The surface that this antibody Fv covers on a bacterial pyridoxamine 5'-phosphate oxidase N-terminal domain-containing protein is built largely from loops, with short stretches of helix and strand among them. It presents tryptophans, prolines and a phenylalanine alongside lysines, arginines and exposed backbone groups.

The target sequence is: MADIPAGFLDLLTQKKAFASLATIQPDGSPQVTPVWFDYTNGVIRVNTAKGRVKARNLSKGAKVALSIMDPDNAYRYIQIRGTVTNETVDGADAHIDSLAKKYIGQDTYPWRGPNETRVMYEITPSATHTMG

The starting design is: VH: QVQLQQSGPRLVRPSQTLSLTCAISGDSVSSSGVFWSWIRQSPSRGLEWLGRTKYSDKRFDDYAVSVKSRITVNPDTSRNQFTLQLNSVTPEDTALYYCARTDSTKKKPTFAFDYWGQGTLVTVSS VL: QSALTQPASVSGSPGQSITISCTGTSSDDDDESLFSWYQQHPDKAPKVLLYEASKRASGVSSRFSGSKSGNTASLTISGLQAEDQADYHCSSMGIFILYVFGGGTKLTVL

Folding the sequences together gives this model.
């Protein structure tokens, strides 16, 4: 478990920074996509729906990496390498609503499809690297 | 009834600043959960969203990448209006400009432009 | 930028049904989009018809319906009437790409 450097916590907790989340597909090839996230109790939390490619790649134990760039300074970022340590549907609807509030100022997540099941994934950091 | 009434010049010279005003009745520019946008329309590019402001939380102000370096959208609570300023205009900025509202409150979170101003045709030429 | 593709024109006869498509350029399953449809008569501002792909705005006839499959939204007008002759615009709002409009579709009622 790696601590986030204090000088970069604002990118995880204050700013509306997107994370570029890198995952490994079953064939060993990478996928990188932007995601909403939050950081609480030492873990990074992301949310997606069941059946998505990202959900398939985020099974418990999966190795992942995130790049979180400062939205106000392209030369400032933190790289985080980590492992998926939890996946749950419990609280996942509330979690995606909280991310909508963080990123778009909306109390509820508006992109819900019918019969959609949200899943929350916890990523425990193992290493960090910073620039800026 | 929400009504958006636009005003501003119809002719602007290249390199000058285009300034338009959208006066609001039946709602407040400071309403919580509401975004106020500028959109323009031209034969070559169709409808094009330019930017928005949320008075209650300015962190959610956003601008289209194509104009982000030149645009400002400002709310004015004393006159219940919001303005567009587009700097350094060229003939490519000639268009019919609209102001519009988006209601993103929990009660009616449409994220659609539910009310539009009447439109202001702005010509940029020397 | 043409992130949304609509047919340039479509035509139909009174009483028929027509469908206008609107397709985004991305098919990534993380690219969530919230589609809306607008009707615009000549010399008038656009008027919202549908939001969230299929929900009708207040006062809009049930002859207007919508659906979404993947990154494609569809507007269907049933019981076509002369006053339906107008331009129709789709738009989307995504998680990472705010408001984008399609190029518009001119509907002619013959």
């Amino acid at each position: 478990m790696a601590d986030i450097p204090a000088g970069f916590l604002d990118l995880l907790t204050q700013k509306k920074a997107f994370a570029s989340l890198a995952t490994i597909q079953p064939d060993g090839s990478p996928q990188v996509t932007p995601v909403w996230f939050d950081y609480t109790n030492g873990v990074i939390r992301v949310n997606t729906a069941k059946g998505r490619v990202k959900a398939r790649n985020l099974s418990k134990g999966a190795k992942v990496a995130l790049s979180i760039m400062d939205p106000d300074n392209a030369y400032r970022y933190i790289q985080i390498r980590g492992t998926v340590t939890n996946e749950t549907v419990d609280g996942a609807d509330a979690h995606i609503d909280s991310l909508a509030k963080k990123y778009i100022g909306q109390d509820t997540y508006p992109w819900r499809g019918p019969n959609e099941t949200r899943v929350m994934y916890e990523i425990t950091p193992s290493a960090t690297h910073t620039m800026g | 009834q929400v009504q958006l009434q636009q005003s501003g010049p119809r002719l602007v010279r290249p390199s000058q600043t285009l300034s338009l005003t959208c006066a609001i009745s039946g709602d407040s520019v400071s309403s919580s959960g509401v975004f106020w946008s500028w959109i323009r329309q031209s034969p070559s590019r169709g409808l094009e969203w330019l930017g928005r402001t949320k008075y209650s939380d300015k962190r959610f102000d956003d601008y289209a990448v194509s104009v982000k370096s030149r645009i400002t959208v400002n709310p004015d609570t004393s006159r219940n209006q919001f303005t567009l300023q587009l700097n350094s205009v060229t003939p490519e900025d000639t268009a019919l400009y609209y102001c519009a509202r988006t209601d993103s409150t929990k009660k009616k979170p449409t994220f659609a432009f539910d009310y539009w101003g009447q439109g202001t045709l702005v010509t940029v030429s020397s | 930028q043409s992130a949304l593709t609509q047919p340039a024109s479509v035509s139909g006869s009174p009483g028929q049904s027509i469908t206008i498509s609107c397709t985004g350029t991305s098919s990534d399953d993380d690219d969530e989009s919230l589609f809306s449809w607008y009707q615009q008569h000549p010399d008038k501002a656009p008027k919202v018809l549908l939001y969230e792909a299929s929900k009708r705005a207040s006062g809009v006839s049930s002859r207007f319906s919508g659906s979404k499959s993947g990154n494609t939204a569809s507007l269907t007008i049933s019981g076509l009437q002369a006053e339906d002759q107008a331009d129709y615009h789709c738009s989307s709002m995504g998680i990472f790409i705010l408001y984008v409009f399609g190029g518009g579709t001119k509907l002619t009622v013959l």

Nothing here is measured in a laboratory: the structures are predicted, and each effect is judged from the computed interface. Binder residues carry the prefix HC or LC for the heavy or light chain, and residues without a prefix belong to the target. Numbering runs sequentially along each chain and follows no antibody scheme. Each round applies one or more substitutions to the best design so far, called the template.

In round 1, the LC Asp29 to Glu variant is predicted to recognize the target about as well as the template does. The aspartate, in CDR-L1, lies against the target's Arg52 and Val53 and makes hydrogen bonds to both, each involving a backbone group. Glutamate has the same charge on a side chain one methylene longer, and it settles into no lasting contact. Since the loss carries no evident cost, these interactions probably contribute little. The starting design remains the template.

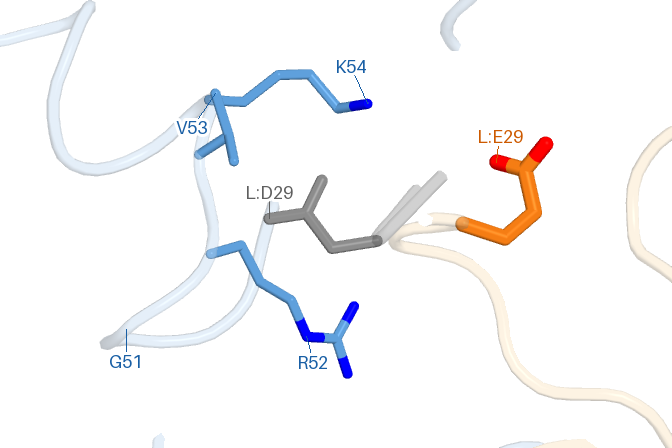
LC Asp29 to Glu, with the old side chain in gray, the new one in orange, and target residues Gly51, Arg52, Val53 and Lys54 in blue. Dashes in these pictures mark polar contacts in a single prediction; only those that persist from model to model count as bonds in the text.

The call for round 2, LC Phe96 to Gln, is that predicted binding goes down. This CDR-L3 phenylalanine rests on a nonpolar patch formed by Phe18, Pro34, Val35 and Trp36. With glutamine, the complex cannot be modelled reliably, so the new contacts are unknown. A polar amide is presumably a poor partner for such a patch, because it must shed water and receives few hydrogen bonds in return. The substitution is set aside.

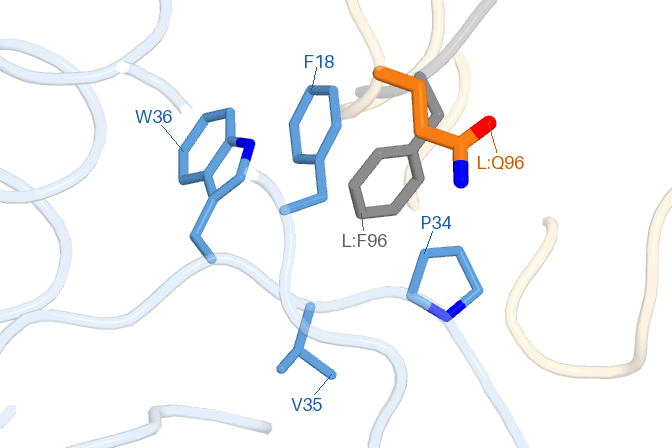
LC Phe96 to Gln, beside target residues Phe18, Pro34, Val35 and Trp36.

In round 3, the LC Phe96 to Leu variant is modelled as roughly as good a binder as the template. Leucine still touches Phe18 and Pro34, although it no longer reaches Val35 or Trp36. Taken with the glutamine result, this suggests that the patch needs a hydrophobic side chain of reasonable size more than it needs an aromatic ring. The template keeps its phenylalanine.

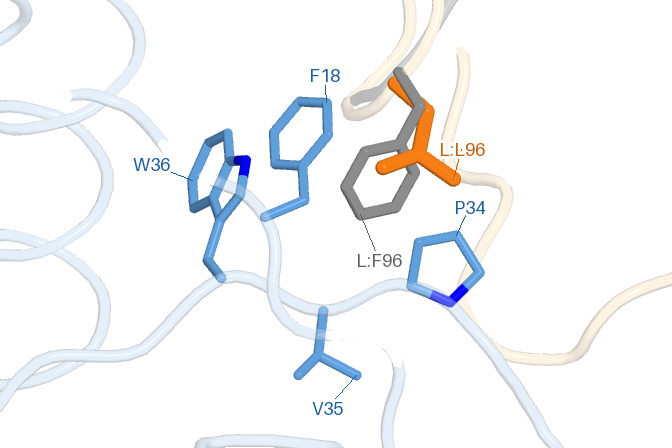
LC Phe96 to Leu, beside target residues Phe18, Pro34, Val35 and Trp36.

Round 4 changes HC Phe111 to Arg, and what follows is a predicted impairment of binding. In the template this CDR-H3 ring sits against Gln106 and Pro110, and an aromatic face is generally a good match for a proline ring. The arginine variant has no dependable placement on the target. A likely reason for the decline is that a flexible, strongly hydrated cation cannot reproduce the packing of the ring. The template is unchanged.

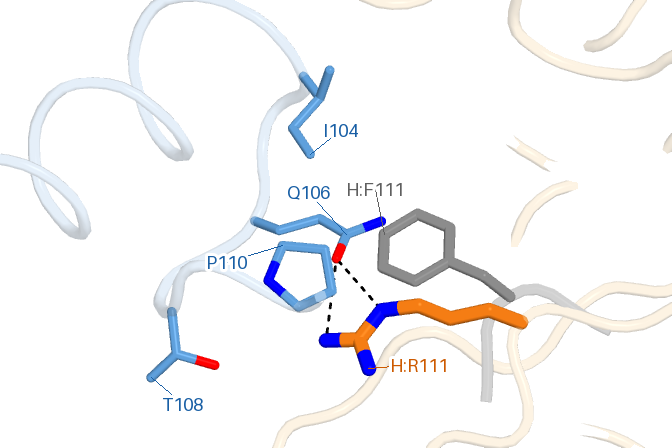
HC Phe111 to Arg, with target residues Ile104, Gln106, Thr108 and Pro110.

The round 5 variant, combining HC Phe111 to Leu, LC Gly94 to Ser and LC Phe96 to Gly, is expected to bind far more weakly than the template. It removes both the ring on Pro110 and the ring on the Phe18 patch, while adding a side chain at a CDR-L3 glycine that only grazes Trp111. The modelled arrangement is too uncertain to reveal new contacts. Leaving the nonpolar patch uncovered is plausibly costly, but the effects of the three substitutions cannot be separated. None is kept.

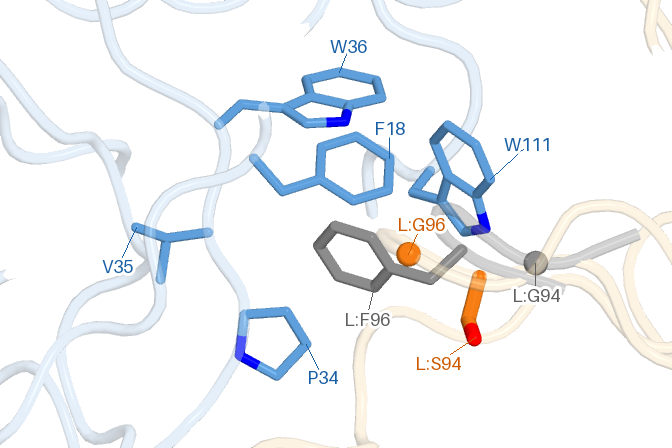
LC Phe96 to Gly and LC Gly94 to Ser, with target residues Phe18, Pro34, Val35, Trp36 and Trp111.

In round 6, the computed effect of LC Met93 to Phe on binding is positive. The methionine, in CDR-L3, engages the target's Trp111 through a backbone hydrogen bond. Phenylalanine preserves that bond and also brings its side chain against the tryptophan. Elsewhere, HC Ser104 loses a hydrogen bond to Gln106. The added contact between aromatic side chains appears to outweigh that loss, and this variant becomes the template.

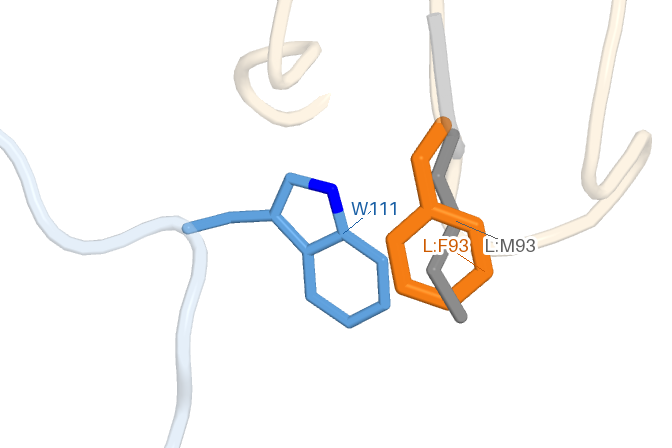
LC Met93 to Phe, next to target residue Trp111.

In round 7, the HC Tyr55 to Leu variant shows improved predicted recognition over the template. Neither side chain at this CDR-H2 position makes a persistent contact with the target, so direct interactions do not explain the result. The surrounding interface does shift. HC Arg52 gains a hydrogen bond to the backbone of Ile104, and HC Asp61 replaces HC Arg59 in making a backbone hydrogen bond to Lys16. Meanwhile, LC Asp29 loses a hydrogen bond to Gln31, and LC Leu34 leaves Pro110. The substitution may act indirectly, by changing how the loop is seated. It is carried forward.

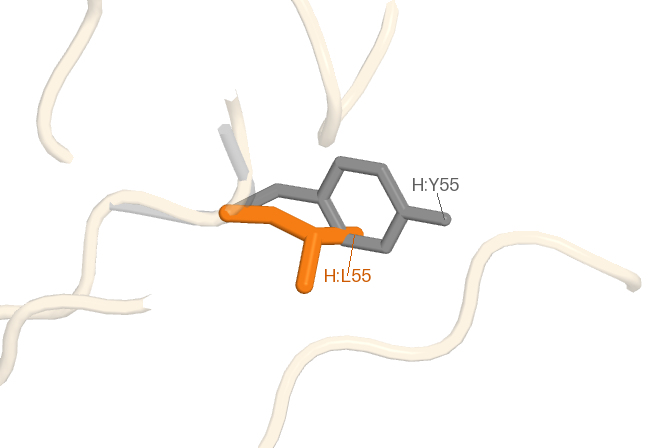
HC Tyr55 to Leu, with the old binder laid onto the new pose and no target residue near enough to draw.

The call for round 8, which combines HC Ser104 to Asp, LC Asp29 to Asn and LC Glu32 to Asn, is that predicted binding goes up. In CDR-H3, the serine only brushes Gln106, whereas the aspartate lies against it and forms a hydrogen bond. In CDR-L1, LC Asn29 gives up the aspartate's hold on Arg52 and Val53 and has only glancing contact with Pro34, Arg52 and Lys54. LC Asn32 has no steady partner, so the glutamate's salt bridge to Arg52 and its contact with Trp111 disappear, along with its close approach to the like-charged Glu116.

The neighbors rearrange as well. LC Asp28 gains a backbone hydrogen bond to the target's Arg52 and takes over the Lys54 salt bridge from LC Asp30, which also loses a hydrogen bond to Thr48. LC Leu34 returns to Pro110. Reduced repulsion around a very acidic loop and a firmer hold on Gln106 are both plausible benefits, although no single substitution can be credited. All three enter the template.

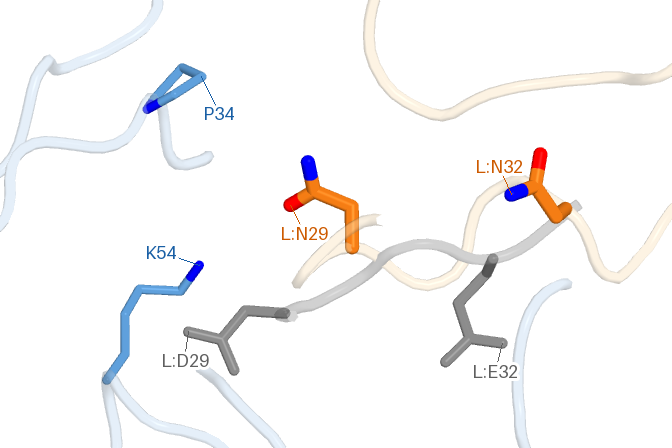
LC Glu32 to Asn and LC Asp29 to Asn, with target residues Pro34 and Lys54 and the old binder laid onto the new pose.

In round 9, the LC Ile95 to Met variant is modelled as a better binder than the template. Both side chains at this CDR-L3 position contact Trp36 and Trp111, but with methionine a backbone hydrogen bond to Trp36 also forms. LC Asn29 gains a hydrogen bond to the target's Lys54 as well. Isoleucine branches close to the backbone, and the unbranched, more flexible methionine may let the loop settle against the tryptophans with better geometry. The methionine is retained.

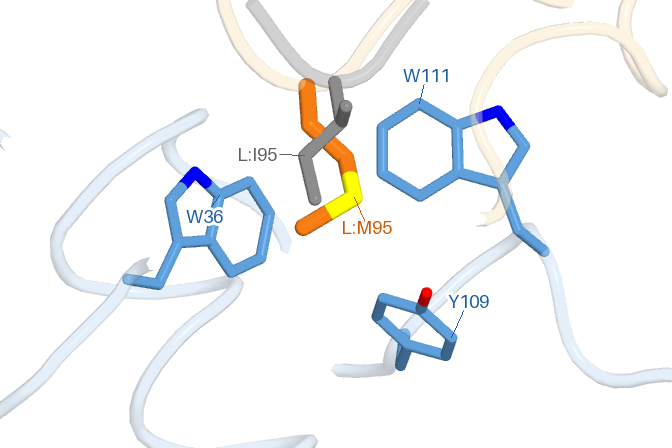
LC Ile95 to Met, among target residues Trp36, Tyr109 and Trp111.

Round 10 changes HC Lys107 to Ser, and essentially no net effect on predicted binding follows. Although the position lies in CDR-H3, neither residue engages the target in a sustained way. The length and charge of the lysine therefore seem to matter little to the interface. The template stays as it is.

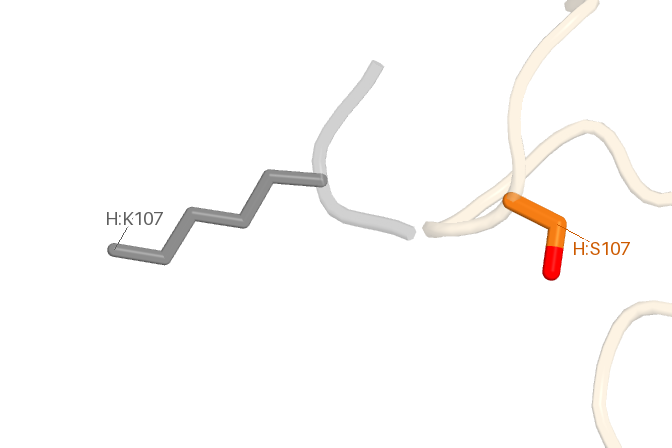
HC Lys107 to Ser, with the old binder laid onto the new pose and no target residue within drawing range.

The round 11 variant, HC Phe60 to Pro, is expected to bind more weakly than the template. This CDR-H2 phenylalanine spans Lys16 and the stretch comprising Lys102, Tyr103, Ile104 and Gly105, where a target helix gives way to a loop. Proline contacts only Lys16, to which it adds a backbone hydrogen bond. HC Phe35 moves onto Gly105, but HC Lys54 now approaches Lys101 and HC Arg59 approaches Lys16, bringing positive charges together. Lost packing, perhaps compounded by repulsion, probably accounts for the decline. The phenylalanine stays.

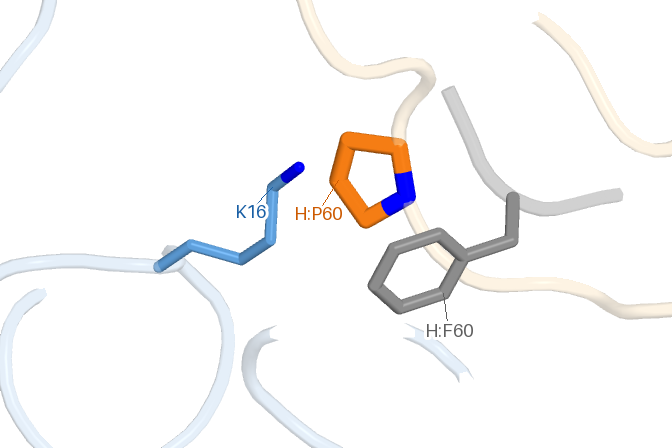
HC Phe60 to Pro, beside target residue Lys16, with the old binder laid onto the new pose.

In round 12, the computed effect of LC Leu34 to Ile on binding is about neutral. The CDR-L1 leucine lies against Pro110 and Trp111, and isoleucine touches the same pair. This nonpolar surface seems indifferent to where the side chain branches. Leucine remains in the template.

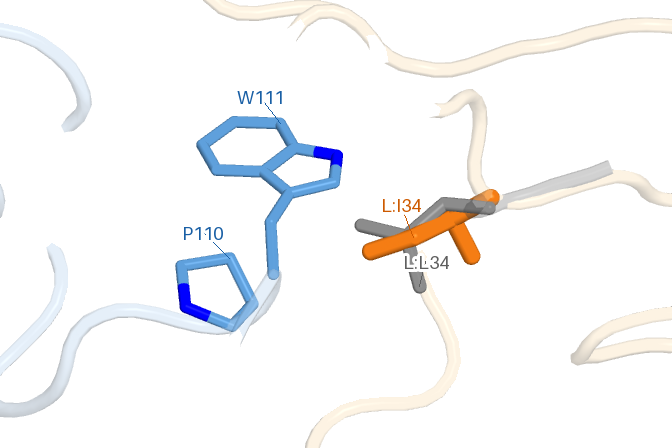
LC Leu34 to Ile, against target residues Pro110 and Trp111.

In round 13, predicted recognition by the LC Leu34 to Phe variant is roughly equal to that of the template. The larger ring again contacts Pro110 and Trp111 without finding another partner, while LC Phe93 loses its backbone hydrogen bond to Trp111. The site apparently accepts several hydrophobic shapes without rewarding extra bulk. The substitution is not adopted.

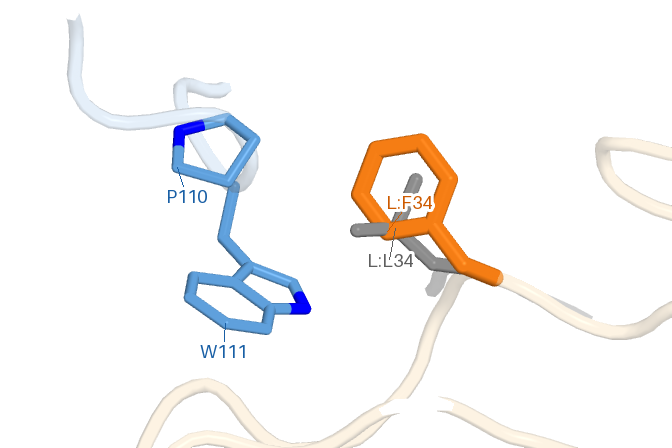
LC Leu34 to Phe, against target residues Pro110 and Trp111.

The call for round 14, which combines HC Phe60 to Asp, LC Phe93 to Ile and LC Met95 to Leu, is that predicted binding goes sharply down. HC Asp60 forms a salt bridge with Lys16 but gives up the ring's packing from Lys102 through Gly105, and HC Asp61 loses its backbone hydrogen bond to Lys16. LC Ile93 still touches Trp111, yet lacks both the backbone hydrogen bond and the contact with Ile104 that phenylalanine makes in this template. LC Leu98 now meets Ile104 instead. LC Leu95 preserves the methionine's interactions with both tryptophans. The contacts point toward HC position 60 and LC position 93, in keeping with earlier rounds, although this variant isolates neither. The template is unchanged.

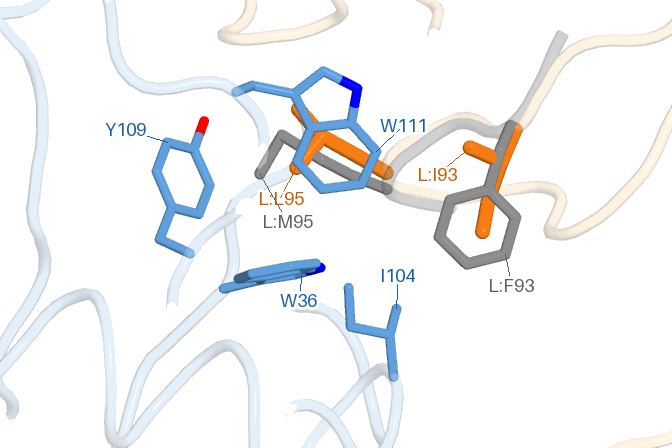
LC Met95 to Leu and LC Phe93 to Ile, with target residues Trp36, Ile104, Tyr109 and Trp111.

The best design overall is the template established in round 9: VH: QVQLQQSGPRLVRPSQTLSLTCAISGDSVSSSGVFWSWIRQSPSRGLEWLGRTKLSDKRFDDYAVSVKSRITVNPDTSRNQFTLQLNSVTPEDTALYYCARTDDTKKKPTFAFDYWGQGTLVTVSS VL: QSALTQPASVSGSPGQSITISCTGTSSDNDDNSLFSWYQQHPDKAPKVLLYEASKRASGVSSRFSGSKSGNTASLTISGLQAEDQADYHCSSFGMFILYVFGGGTKLTVL

It carries HC Tyr55 to Leu, HC Ser104 to Asp, LC Asp29 to Asn, LC Glu32 to Asn, LC Met93 to Phe and LC Ile95 to Met. Its interface is modelled with confidence, and its predicted binding is far better than that of the starting design.

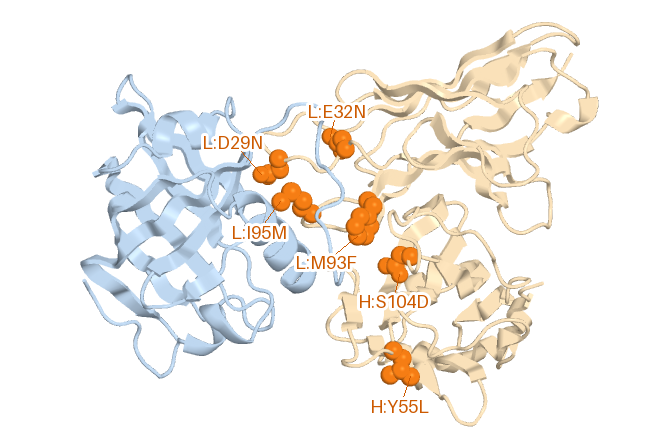
The whole final complex, with the target in pale blue, the binder in pale orange, and the side chains that differ from the start as orange spheres.

For this target, the predictions favor a hydrophobic CDR-L3, with phenylalanine at LC 93 against Trp111 and Ile104, methionine at LC 95 against Trp36 and Trp111, and phenylalanine or leucine at LC 96 on the Phe18 patch. They also favor keeping the rings of HC Phe60, over the end of the helix, and HC Phe111, on Gln106 and Pro110. LC 34 accepts leucine, isoleucine or phenylalanine, and leucine is preferred to tyrosine at HC 55 despite making no steady contact.

Around this core, the favored design meets the target's polar groups with complementary partners. LC Asp28 pairs with Lys54, LC Asp30 with Arg52 and Arg118, and HC Asp104 with Gln106, while the framework residues HC Asp62 and HC Lys68 pair with Lys16 and Asp72, respectively. HC Arg52 and HC Lys54 bond to the backbone at Ile104 and Gly105, and neutral asparagines suffice at LC 29 and LC 32. What the predictions advise against is replacing the interface phenylalanines with polar, charged or much smaller residues, even where the exchange offers a new hydrogen bond or salt bridge.